The most distinctive residue in this site was a tryptophan, its only aromatic, sitting on a strand beside an otherwise mostly helical surface. The target was a RelE/ParE family toxin of a type II toxin-antitoxin system from Phenylobacterium sp., and the binder was an antibody Fv.

Target sequence: MKVIWASSARDDVNSIVLHIAEDNVDAALRMGDRIESAVGRLDSISLRTRRGRVDGTRELVVTGTPYVVVLAITDDVVGVVRVLHGAQAWPPQGS

Starting Fv: VH: EVQLVESGGVVVQPGGSLRLSCAASGFAFDEHYMSWVRQAPGKGLEWVSLIRWDELLIYYADSVKGRFTISRDNSKNSLYLQMSSLRAEDTALYYCASDIKEKGRYSGLAMDVWGKGTTVTVSS VL: DIQMTQSPSSLSASVGDRVTITCQASQVISNKLNWYQQKPGKAPKLLIYDASKLQTGVPSRFSGSGSGTDFTFTISSLQPEDIATYYCQQTHKAPVTFGPGTKVDIK

The predicted pose of the binder on its target:
Amino acid sequence: MKVIWASSARDDVNSIVLHIAEDNVDAALRMGDRIESAVGRLDSISLRTRRGRVDGTRELVVTGTPYVVVLAITDDVVGVVRVLHGAQAWPPQGS
Amino acid sequence: EVQLVESGGVVVQPGGSLRLSCAASGFAFDEHYMSWVRQAPGKGLEWVSLIRWDELLIYYADSVKGRFTISRDNSKNSLYLQMSSLRAEDTALYYCASDIKEKGRYSGLAMDVWGKGTTVTVSS
Amino acid sequence: DIQMTQSPSSLSASVGDRVTITCQASQVISNKLNWYQQKPGKAPKLLIYDASKLQTGVPSRFSGSGSGTDFTFTISSLQPEDIATYYCQQTHKAPVTFGPGTKVDIK
């Protein structure tokens, strides 16, 4: 399966990493790597996702972090829709 | 041989646009962060922008944010800097650079590979 | 932003002399301090990373030490080919910043 990152998910990762980098660049780069790696290994760990809060999505908890990846999975593609802090409101209000 | 070769620097008027290129060879380009670093004439070094191998992380210095766009094409082992709304203070030698001492997730920002640079001059 | 200073701004020394350059950060940066050599008309060359680690292929006369805010770069026996400007760089906090440089000449 191909992994495709939506622009919203790329923006989410970038915001997370740049915020951490204000205090510790190495920790920021490691966090970006942990998030990417969690998604990149889905073929071998498909049981690690849960039914998402939005119908038609799944959620992957990034182990050892407060982050949750929102996925839209089809037969051919793993679509990465968002990367959220576990305490963030999801879905957005008004949807 | 590990090599980075920049191109595209020219004289351009204020407010103009320009695209710089950096061709990489001799290492796994698609496994490393890439940076643009510039040096104004007679001045020190300034880190301009950074891009992760999968484009999940992009950084810009405040001095160029909103005006410059970094990109890469891993199939061509190429790094790019699209510059717009150029100002006199953007006049500099532009280097592409990378830390290739460690692979991917363990890379730092201690740049051990540099190109020769390409000169951008913003002048009326 | 973390501001870096270097001392001296320039120096002249004889071949064989011990040369010491200091770099000071405006905030604690742990050991994430690198040293580069730049010869006229050339790209920077990494000499020392993480305060004290010698880059592969760099002569052992170059060394670095320090932590926190105060860092030292030493050339144990200055050689003619060491004429260059030396820059420190911190990579602990964004934005990554360089020192203003120290120019080293031979008398």
């Amino acid at each position: 399966m191909k992994v495709i990152w939506a622009s919203s998910a790329r923006d989410d990762v970038n915001s997370i990493v740049l915020h951490i980098a204000e205090d510790n660049v190495d920790a920021a780069l490691r966090m970006g790597d942990r998030i990417e790696s969690a998604v990149g290994r889905l073929d071998s760990i498909s049981l690690r996702t849960r039914r998402g809060r939005v119908d038609g999505t799944r959620e992957l908890v990034v182990t050892g972090t407060p982050y949750v990846v929102v996925l839209a999975i089809t037969d051919d593609v793993v679509g990465v829709v968002r990367v959220l802090h576990g305490a963030q409101a999801w879905p957005p209000q008004g949807s | 041989e590990v090599q980075l070769v920049e191109s595209g620097g020219v004289v351009v008027q204020p407010g103009g646009s320009l695209r710089l290129s950096c061709a990489a060879s001799g290492f796994a380009f698609d496994e490393h962060y890439m940076s643009w670093v510039r040096q104004a004439p007679g001045k020190g070094l300034e880190w301009v922008s950074l891009i992760r191998w999968d484009e999940l992380l992009i950084y810009y210095a405040d001095s160029v944010k909103g005006r410059f766009t970094i990109s890469r094409d891993n199939s061509k082992n190429s790094l790019y800097l699209q510059m717009s709304s150029l100002r006199a203070e953007d006049t500099a030698l532009y280097y592409c650079a990378s830390d290739i001492k460690e692979k991917g997730r363990y890379s730092g920002l201690a740049m051990d590979v540099w190109g020769k640079g390409t000169t951008v001059t913003v002048s009326s | 932003d973390i501001q870096m200073t270097q001392s001296p701004s320039s120096l002249s020394a004889s071949v064989g002399d011990r040369v010491t350059i200091t770099c000071q950060a405006s905030q604690v940066i742990s050991n994430k301090l690198n040293w580069y050599q730049q010869k006229p008309g050339k790209a920077p060359k990494l000499l020392i990373y993480d305060a004290s680690k010698l880059q592969t292929g760099v002569p052992s006369r170059f060394s670095g030490s320090g932590s926190g805010t105060d860092f030292t770069f030493t050339i144990s026996s200055l050689q003619p080919e060491d004429i260059a400007t030396y820059y420190c760089q911190q990579t602990h906090k964004a934005p990554v910043t360089f020192g203003p440089g120290t120019k080293v000449d031979i008398k």

All the structures and effects described here came from computational prediction and assessment of the interface, with nothing measured. Binder residues are marked HC (heavy chain) or LC (light chain) and numbered sequentially along each chain; residues without a prefix belong to the target. Each mutant was compared with the parent sequence, meaning the best design up to that point.

At the start, CDR-H2 covered the W5 end of the site. HC L56 lay against W5, R10, V13 and E36, HC L57 against V17 and L18, and HC Y59 against L18, while HC R52 paired with D33. In CDR-H1, HC Y33 rested on L29. CDR-L3 ran along the stretch from A21 to V25, and LC K32 formed a salt bridge with D26.

HC S107T left computed binding about where it was. The serine in CDR-H3 had only grazed L29, whereas threonine, with its extra methyl group, packed against it. HC L57 also picked up N14. These additions made no clear difference, and the serine stayed.

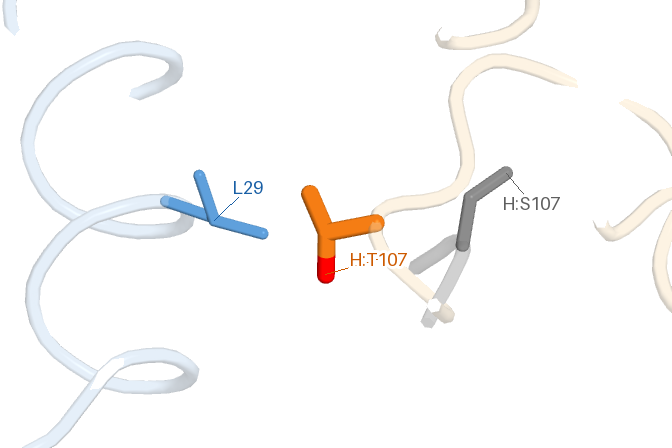
HC S107T beside target L29, with the old side chain in gray, the new one in orange and target residues in blue. Throughout, dashed lines are the polar contacts of just the one model drawn; the text goes by what most predictions agree on, which may be fewer bonds.

LC H92I ranked far lower. The histidine in CDR-L3 had made a backbone-to-backbone hydrogen bond with V25, and with isoleucine the complex could not be modelled confidently. Any residue here could in principle offer similar backbone atoms, but a β-branched side chain may have disfavored the loop shape that presented them.

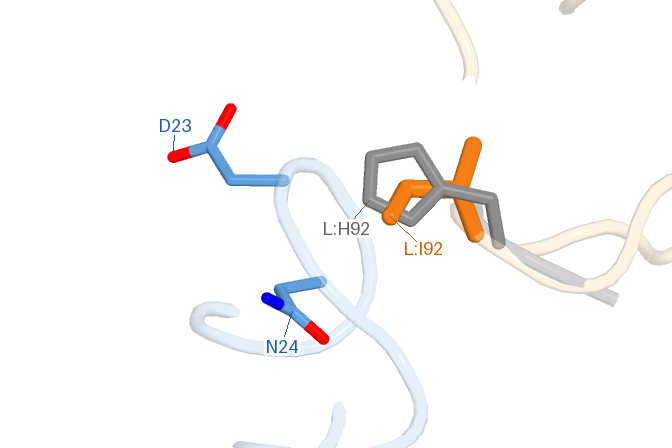
LC H92I with target D23 and N24.

With HC Y106L, computed binding went up. The tyrosine had no consistent contact with the target, and the leucine only brushed L29. So light a touch does not explain much, though a smaller aliphatic residue may have let CDR-H3 settle more comfortably. This mutant became the parent sequence.

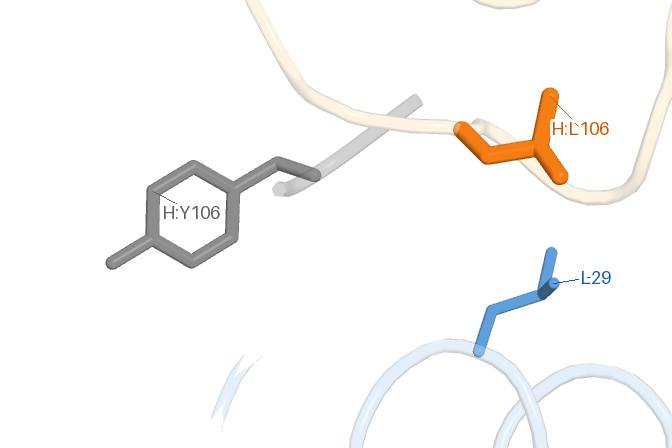
HC Y106L near target L29, with the old binder laid onto the new pose.

LC K32R ranked level with the parent sequence. Lysine and arginine both formed the salt bridge with D26, which suggested that either positive group could serve this aspartate. The lysine was retained.

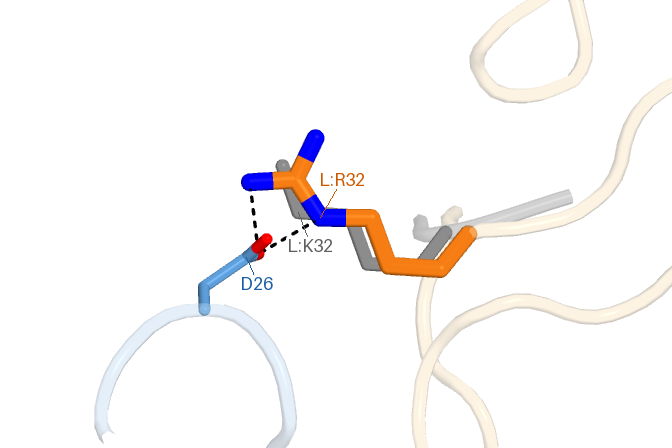
LC K32R and target D26.

HC Y59W made no real difference to computed binding. Tyrosine had packed on L18, and the larger indole spread across V17, L18, A21, V25 and L29. This hydrophobic patch evidently had room for a bigger ring, but covering more of it brought no predicted benefit, so the tyrosine remained.

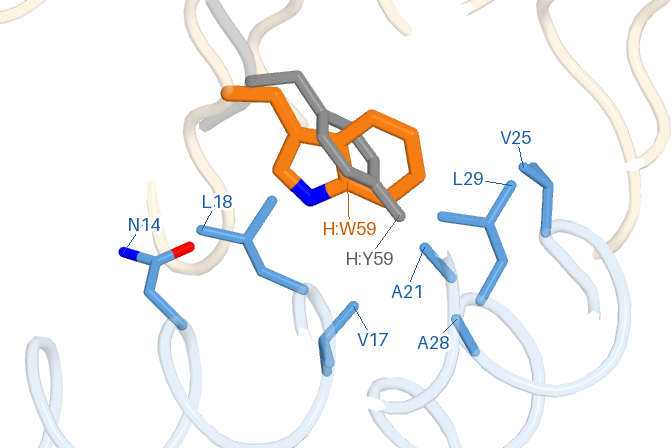
HC Y59W among target N14, V17, L18, A21, V25, A28 and L29.

Computed binding went down sharply for LC H92V. In the current parent sequence, the histidine lay against N24 as well as making its backbone bond to V25; the valine mutant had no reliable pose. Like isoleucine, valine is nonpolar and β-branched, so either property could have been at fault beside this polar turn.

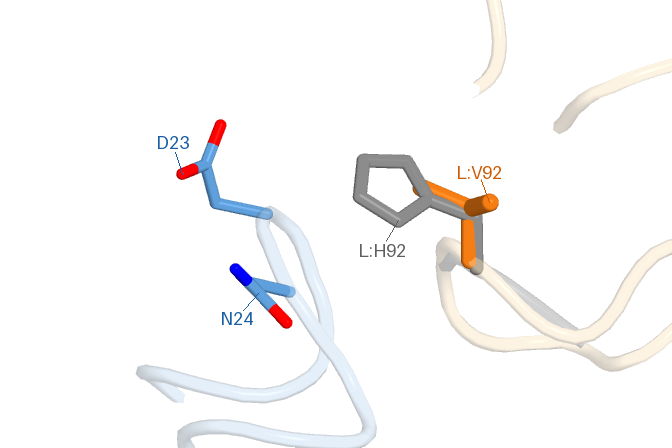
LC H92V with target D23 and N24.

HC L56A also ranked much lower. Leucine had nestled among W5, R10, V13 and E36, and after its replacement the prediction gave no trustworthy placement of the Fv. A methyl group probably could not fill the space between the tryptophan ring and the neighboring side chains, which would make the leucine an anchor.

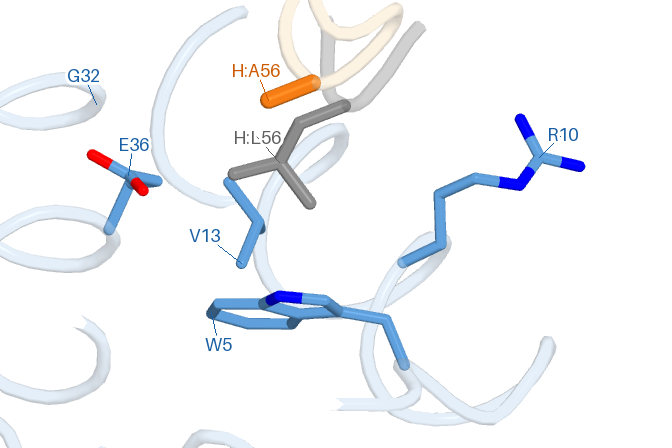
HC L56A laid onto the earlier design's pose, with target W5, R10, V13, G32 and E36.

For HC L109R, computed binding went down. Both leucine and arginine made only glancing contact with V25, so the contacts did not account for the drop. One possibility is that a charged group was poorly suited to a spot beside a valine, where it gained no salt bridge.

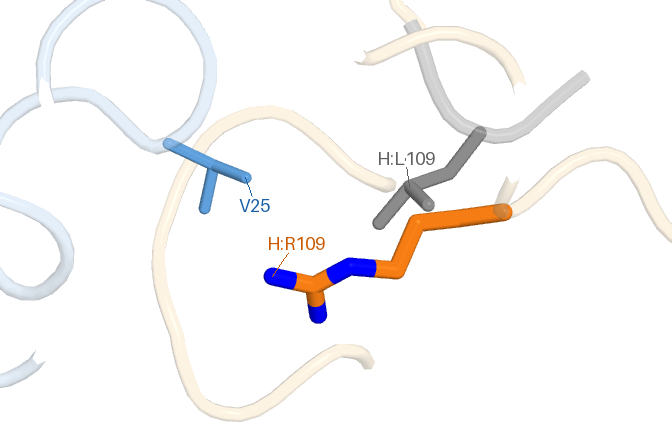
HC L109R near target V25.

HC D54L ranked below the parent sequence. The aspartate had sat close to E36, an unfavorable pairing of negative charges. Leucine removed that pairing and packed on E36, and HC R52 gained a salt bridge to the same glutamate. This looks like a good trade on paper, but the cost of putting a bulky nonpolar group against a carboxylate may have outweighed it.

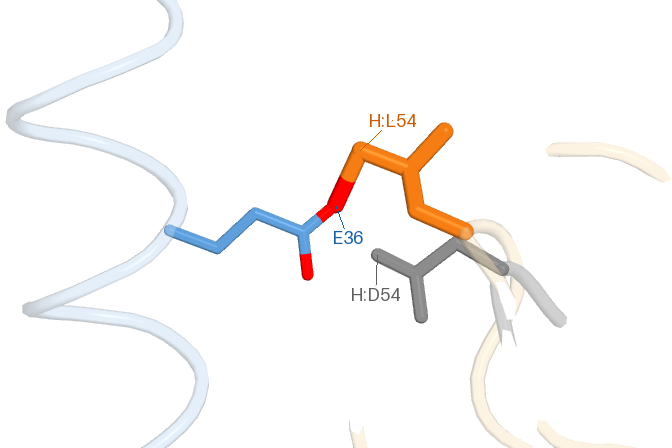
HC D54L and target E36.

The double mutant HC Y59Q/L109V sent computed binding a long way down. Previously HC Y59 had rested on L18 and HC L109 had just reached V25; afterwards the docking was too uncertain to assign contacts. Glutamine would be a poor match for a hydrophobic patch that had accepted both aromatics, but the shortening at HC 109 could also have contributed.

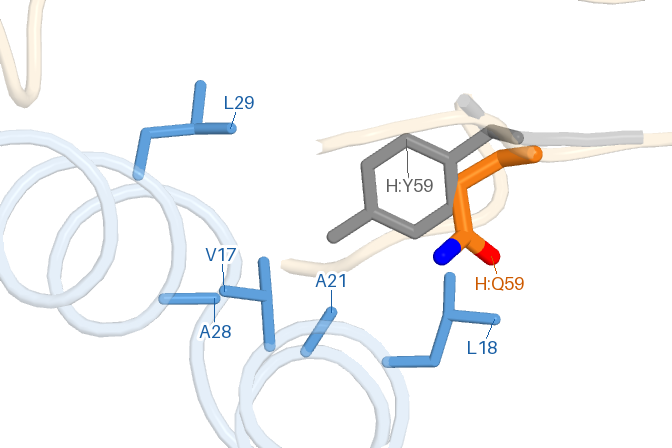
HC Y59Q laid onto the earlier design's pose, with target V17, L18, A21, A28 and L29.

HC D54S/LC A94Y ranked higher. Serine replaced the like-charge pairing with a hydrogen bond to E36, and HC R52 again gained a salt bridge there, although HC L56 lost touch with V13. At LC 94, tyrosine kept the alanine's packing and backbone hydrogen bond with A21 while extending to L18 and V25.

Both mutations made chemical sense: a small hydroxyl faced a carboxylate, and a ring covered a nonpolar surface. Neither was tested alone, so the credit could not be divided. Both were carried into the new parent sequence.

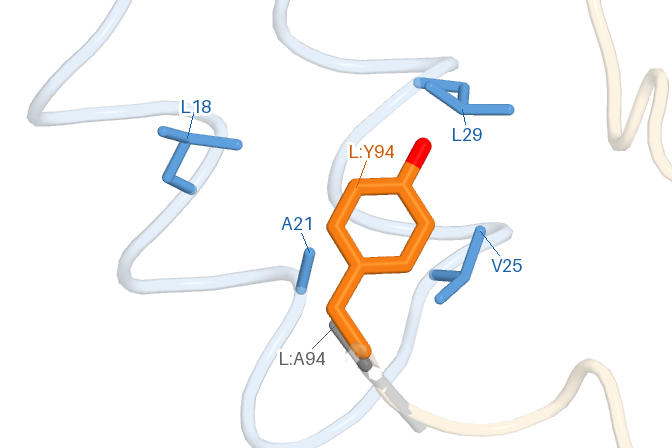
LC A94Y with target L18, A21, V25 and L29.

Computed binding went up with HC R52K. Arginine had bridged D33 and E36, and lysine did the same, so the contacts left the gain unexplained. The more compact ammonium group may simply have fitted better between the carboxylates. The lysine joined the parent sequence.

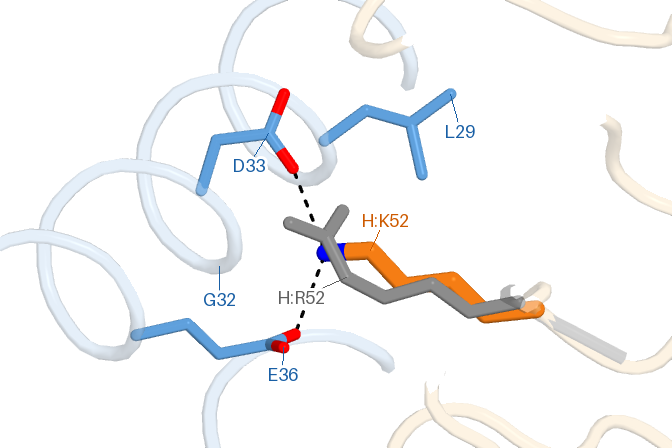
HC R52K with target L29, G32, D33 and E36.

LC Y94L produced no appreciable change in rank. Leucine preserved the backbone bond to A21 and the packing on A21 and V25, but did not reach L18. An aromatic ring therefore seemed optional here, as did that contact with L18. The parent sequence kept its tyrosine.

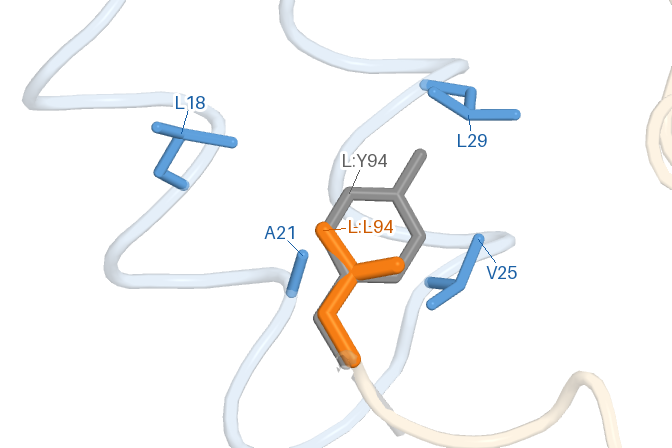
LC Y94L with target L18, A21, V25 and L29.

HC L57Y lowered computed binding. Leucine had packed on V17 and L18, and tyrosine kept those contacts while adding N14 and L29. The wider reach did not help, perhaps because a long, rigid ring fitted this part of the helix face less well than leucine.

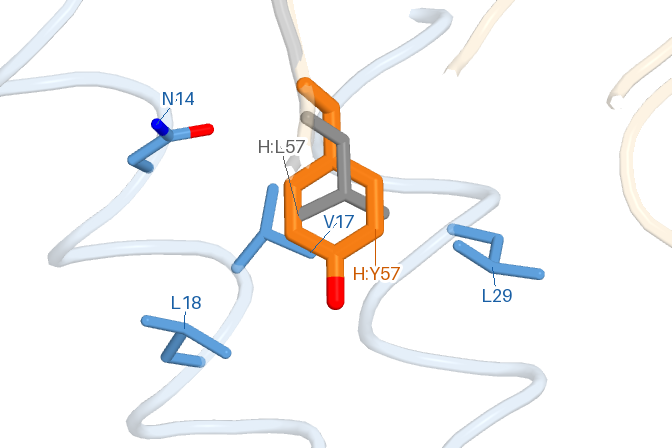
HC L57Y among target N14, V17, L18 and L29.

With HC R105Y, the ranking held roughly steady. The arginine in CDR-H3 had made only marginal contact with D33, whereas tyrosine lay against L29, R30 and D33. Meanwhile, HC K52 lost its salt bridge to D33. The new packing and the lost charge pair may have cancelled out, and the mutation was not adopted.

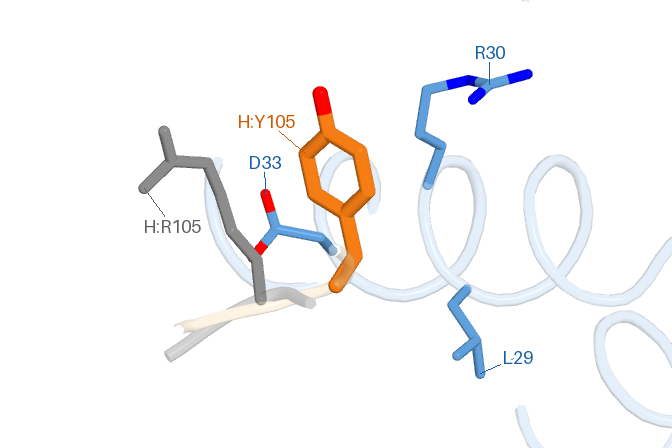
HC R105Y with target L29, R30 and D33.

HC L57P/R105K ranked far below the parent sequence. Proline still touched V17 but gave up L18, the lysine made no lasting target contact, and HC L56 regained V13. Proline is the likelier suspect, since it constrains the backbone in the middle of a contact-rich loop and HC 105 had already tolerated tyrosine. The two mutations were not separated, however.

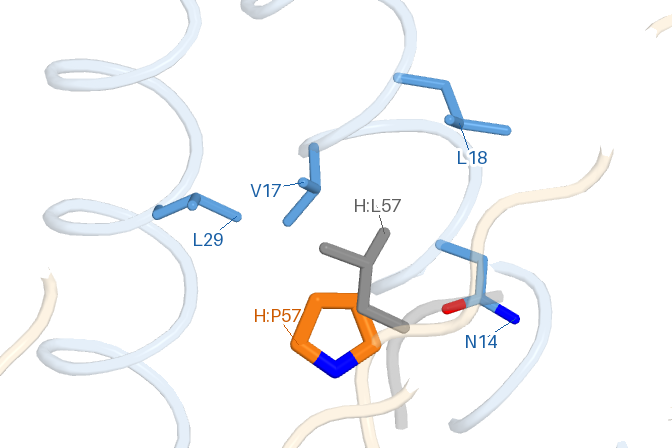
HC L57P with target N14, V17, L18 and L29.

Computed binding went down for HC L56V/LC Y94M. Valine kept W5 and E36, exchanged side-chain packing on R10 for V13, and made a backbone hydrogen bond to N14. Its neighbors changed partners too: HC E55 gained a backbone bond to R10, and HC L57 traded L18 for N14. Methionine at LC 94 held A21 and V25 but lost L18.

Leucine at LC 94 had shown that same pattern without penalty, so the shorter side chain at HC 56 seemed the more probable cause. That would agree with the alanine result, though the pair was only tested together.

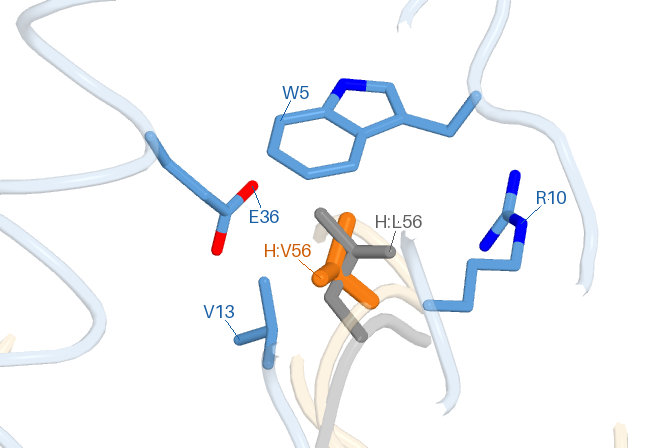
HC L56V with target W5, R10, V13 and E36.

The best design overall carried HC R52K/D54S/Y106L and LC A94Y. It ranked far higher than the starting Fv, and its interface was predicted with confidence.

Final Fv: VH: EVQLVESGGVVVQPGGSLRLSCAASGFAFDEHYMSWVRQAPGKGLEWVSLIKWSELLIYYADSVKGRFTISRDNSKNSLYLQMSSLRAEDTALYYCASDIKEKGRLSGLAMDVWGKGTTVTVSS VL: DIQMTQSPSSLSASVGDRVTITCQASQVISNKLNWYQQKPGKAPKLLIYDASKLQTGVPSRFSGSGSGTDFTFTISSLQPEDIATYYCQQTHKYPVTFGPGTKVDIK

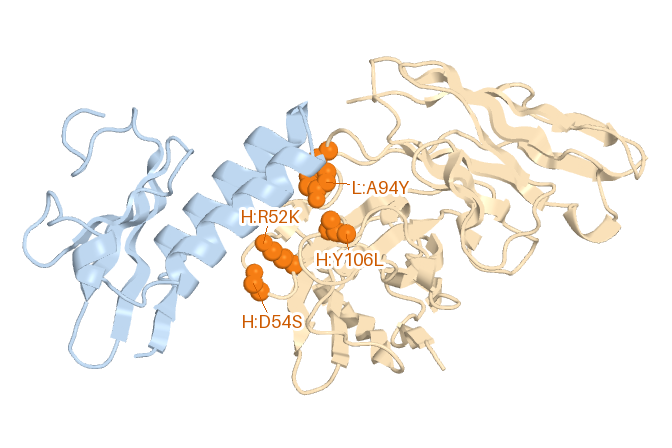
The whole final complex, with the target in pale blue, the binder in pale orange and the side chains that differ from the start as orange spheres.

For this target, the predictions favored hydrophobic packing through the middle of the site, with polar partners for the acidic residues on either side. Leucine was preferred at HC 56, against W5, R10 and E36, and at HC 57, against V17 and L18. Either tyrosine or tryptophan suited HC 59 over L18, and either tyrosine or leucine suited LC 94 over A21 and V25. HC Y33 on L29 and LC K93 on E22 and D23 also contributed contacts but were never varied.

Around the acids, the models favored lysine at HC 52 for D33 and E36, and accepted lysine or arginine at LC 32 for D26. The best design had a small, neutral hydrogen bonder, serine, at HC 54 next to E36. It also retained backbone hydrogen bonds from HC I58 to N14, LC H92 to V25 and LC Y94 to A21, with histidine strongly preferred over the alternatives tried at LC 92. In CDR-H3, leucine was favored at both HC 106 and HC 109.

The predictions argued against shortening HC 56, putting β-branched nonpolar residues at LC 92, and placing leucine at HC 54, tyrosine at HC 57 or arginine at HC 109. Proline at HC 57 and glutamine at HC 59 were also suspect, though seen only in double mutants. Extra contact was not enough by itself, since larger side chains repeatedly touched more of the target without raising computed binding.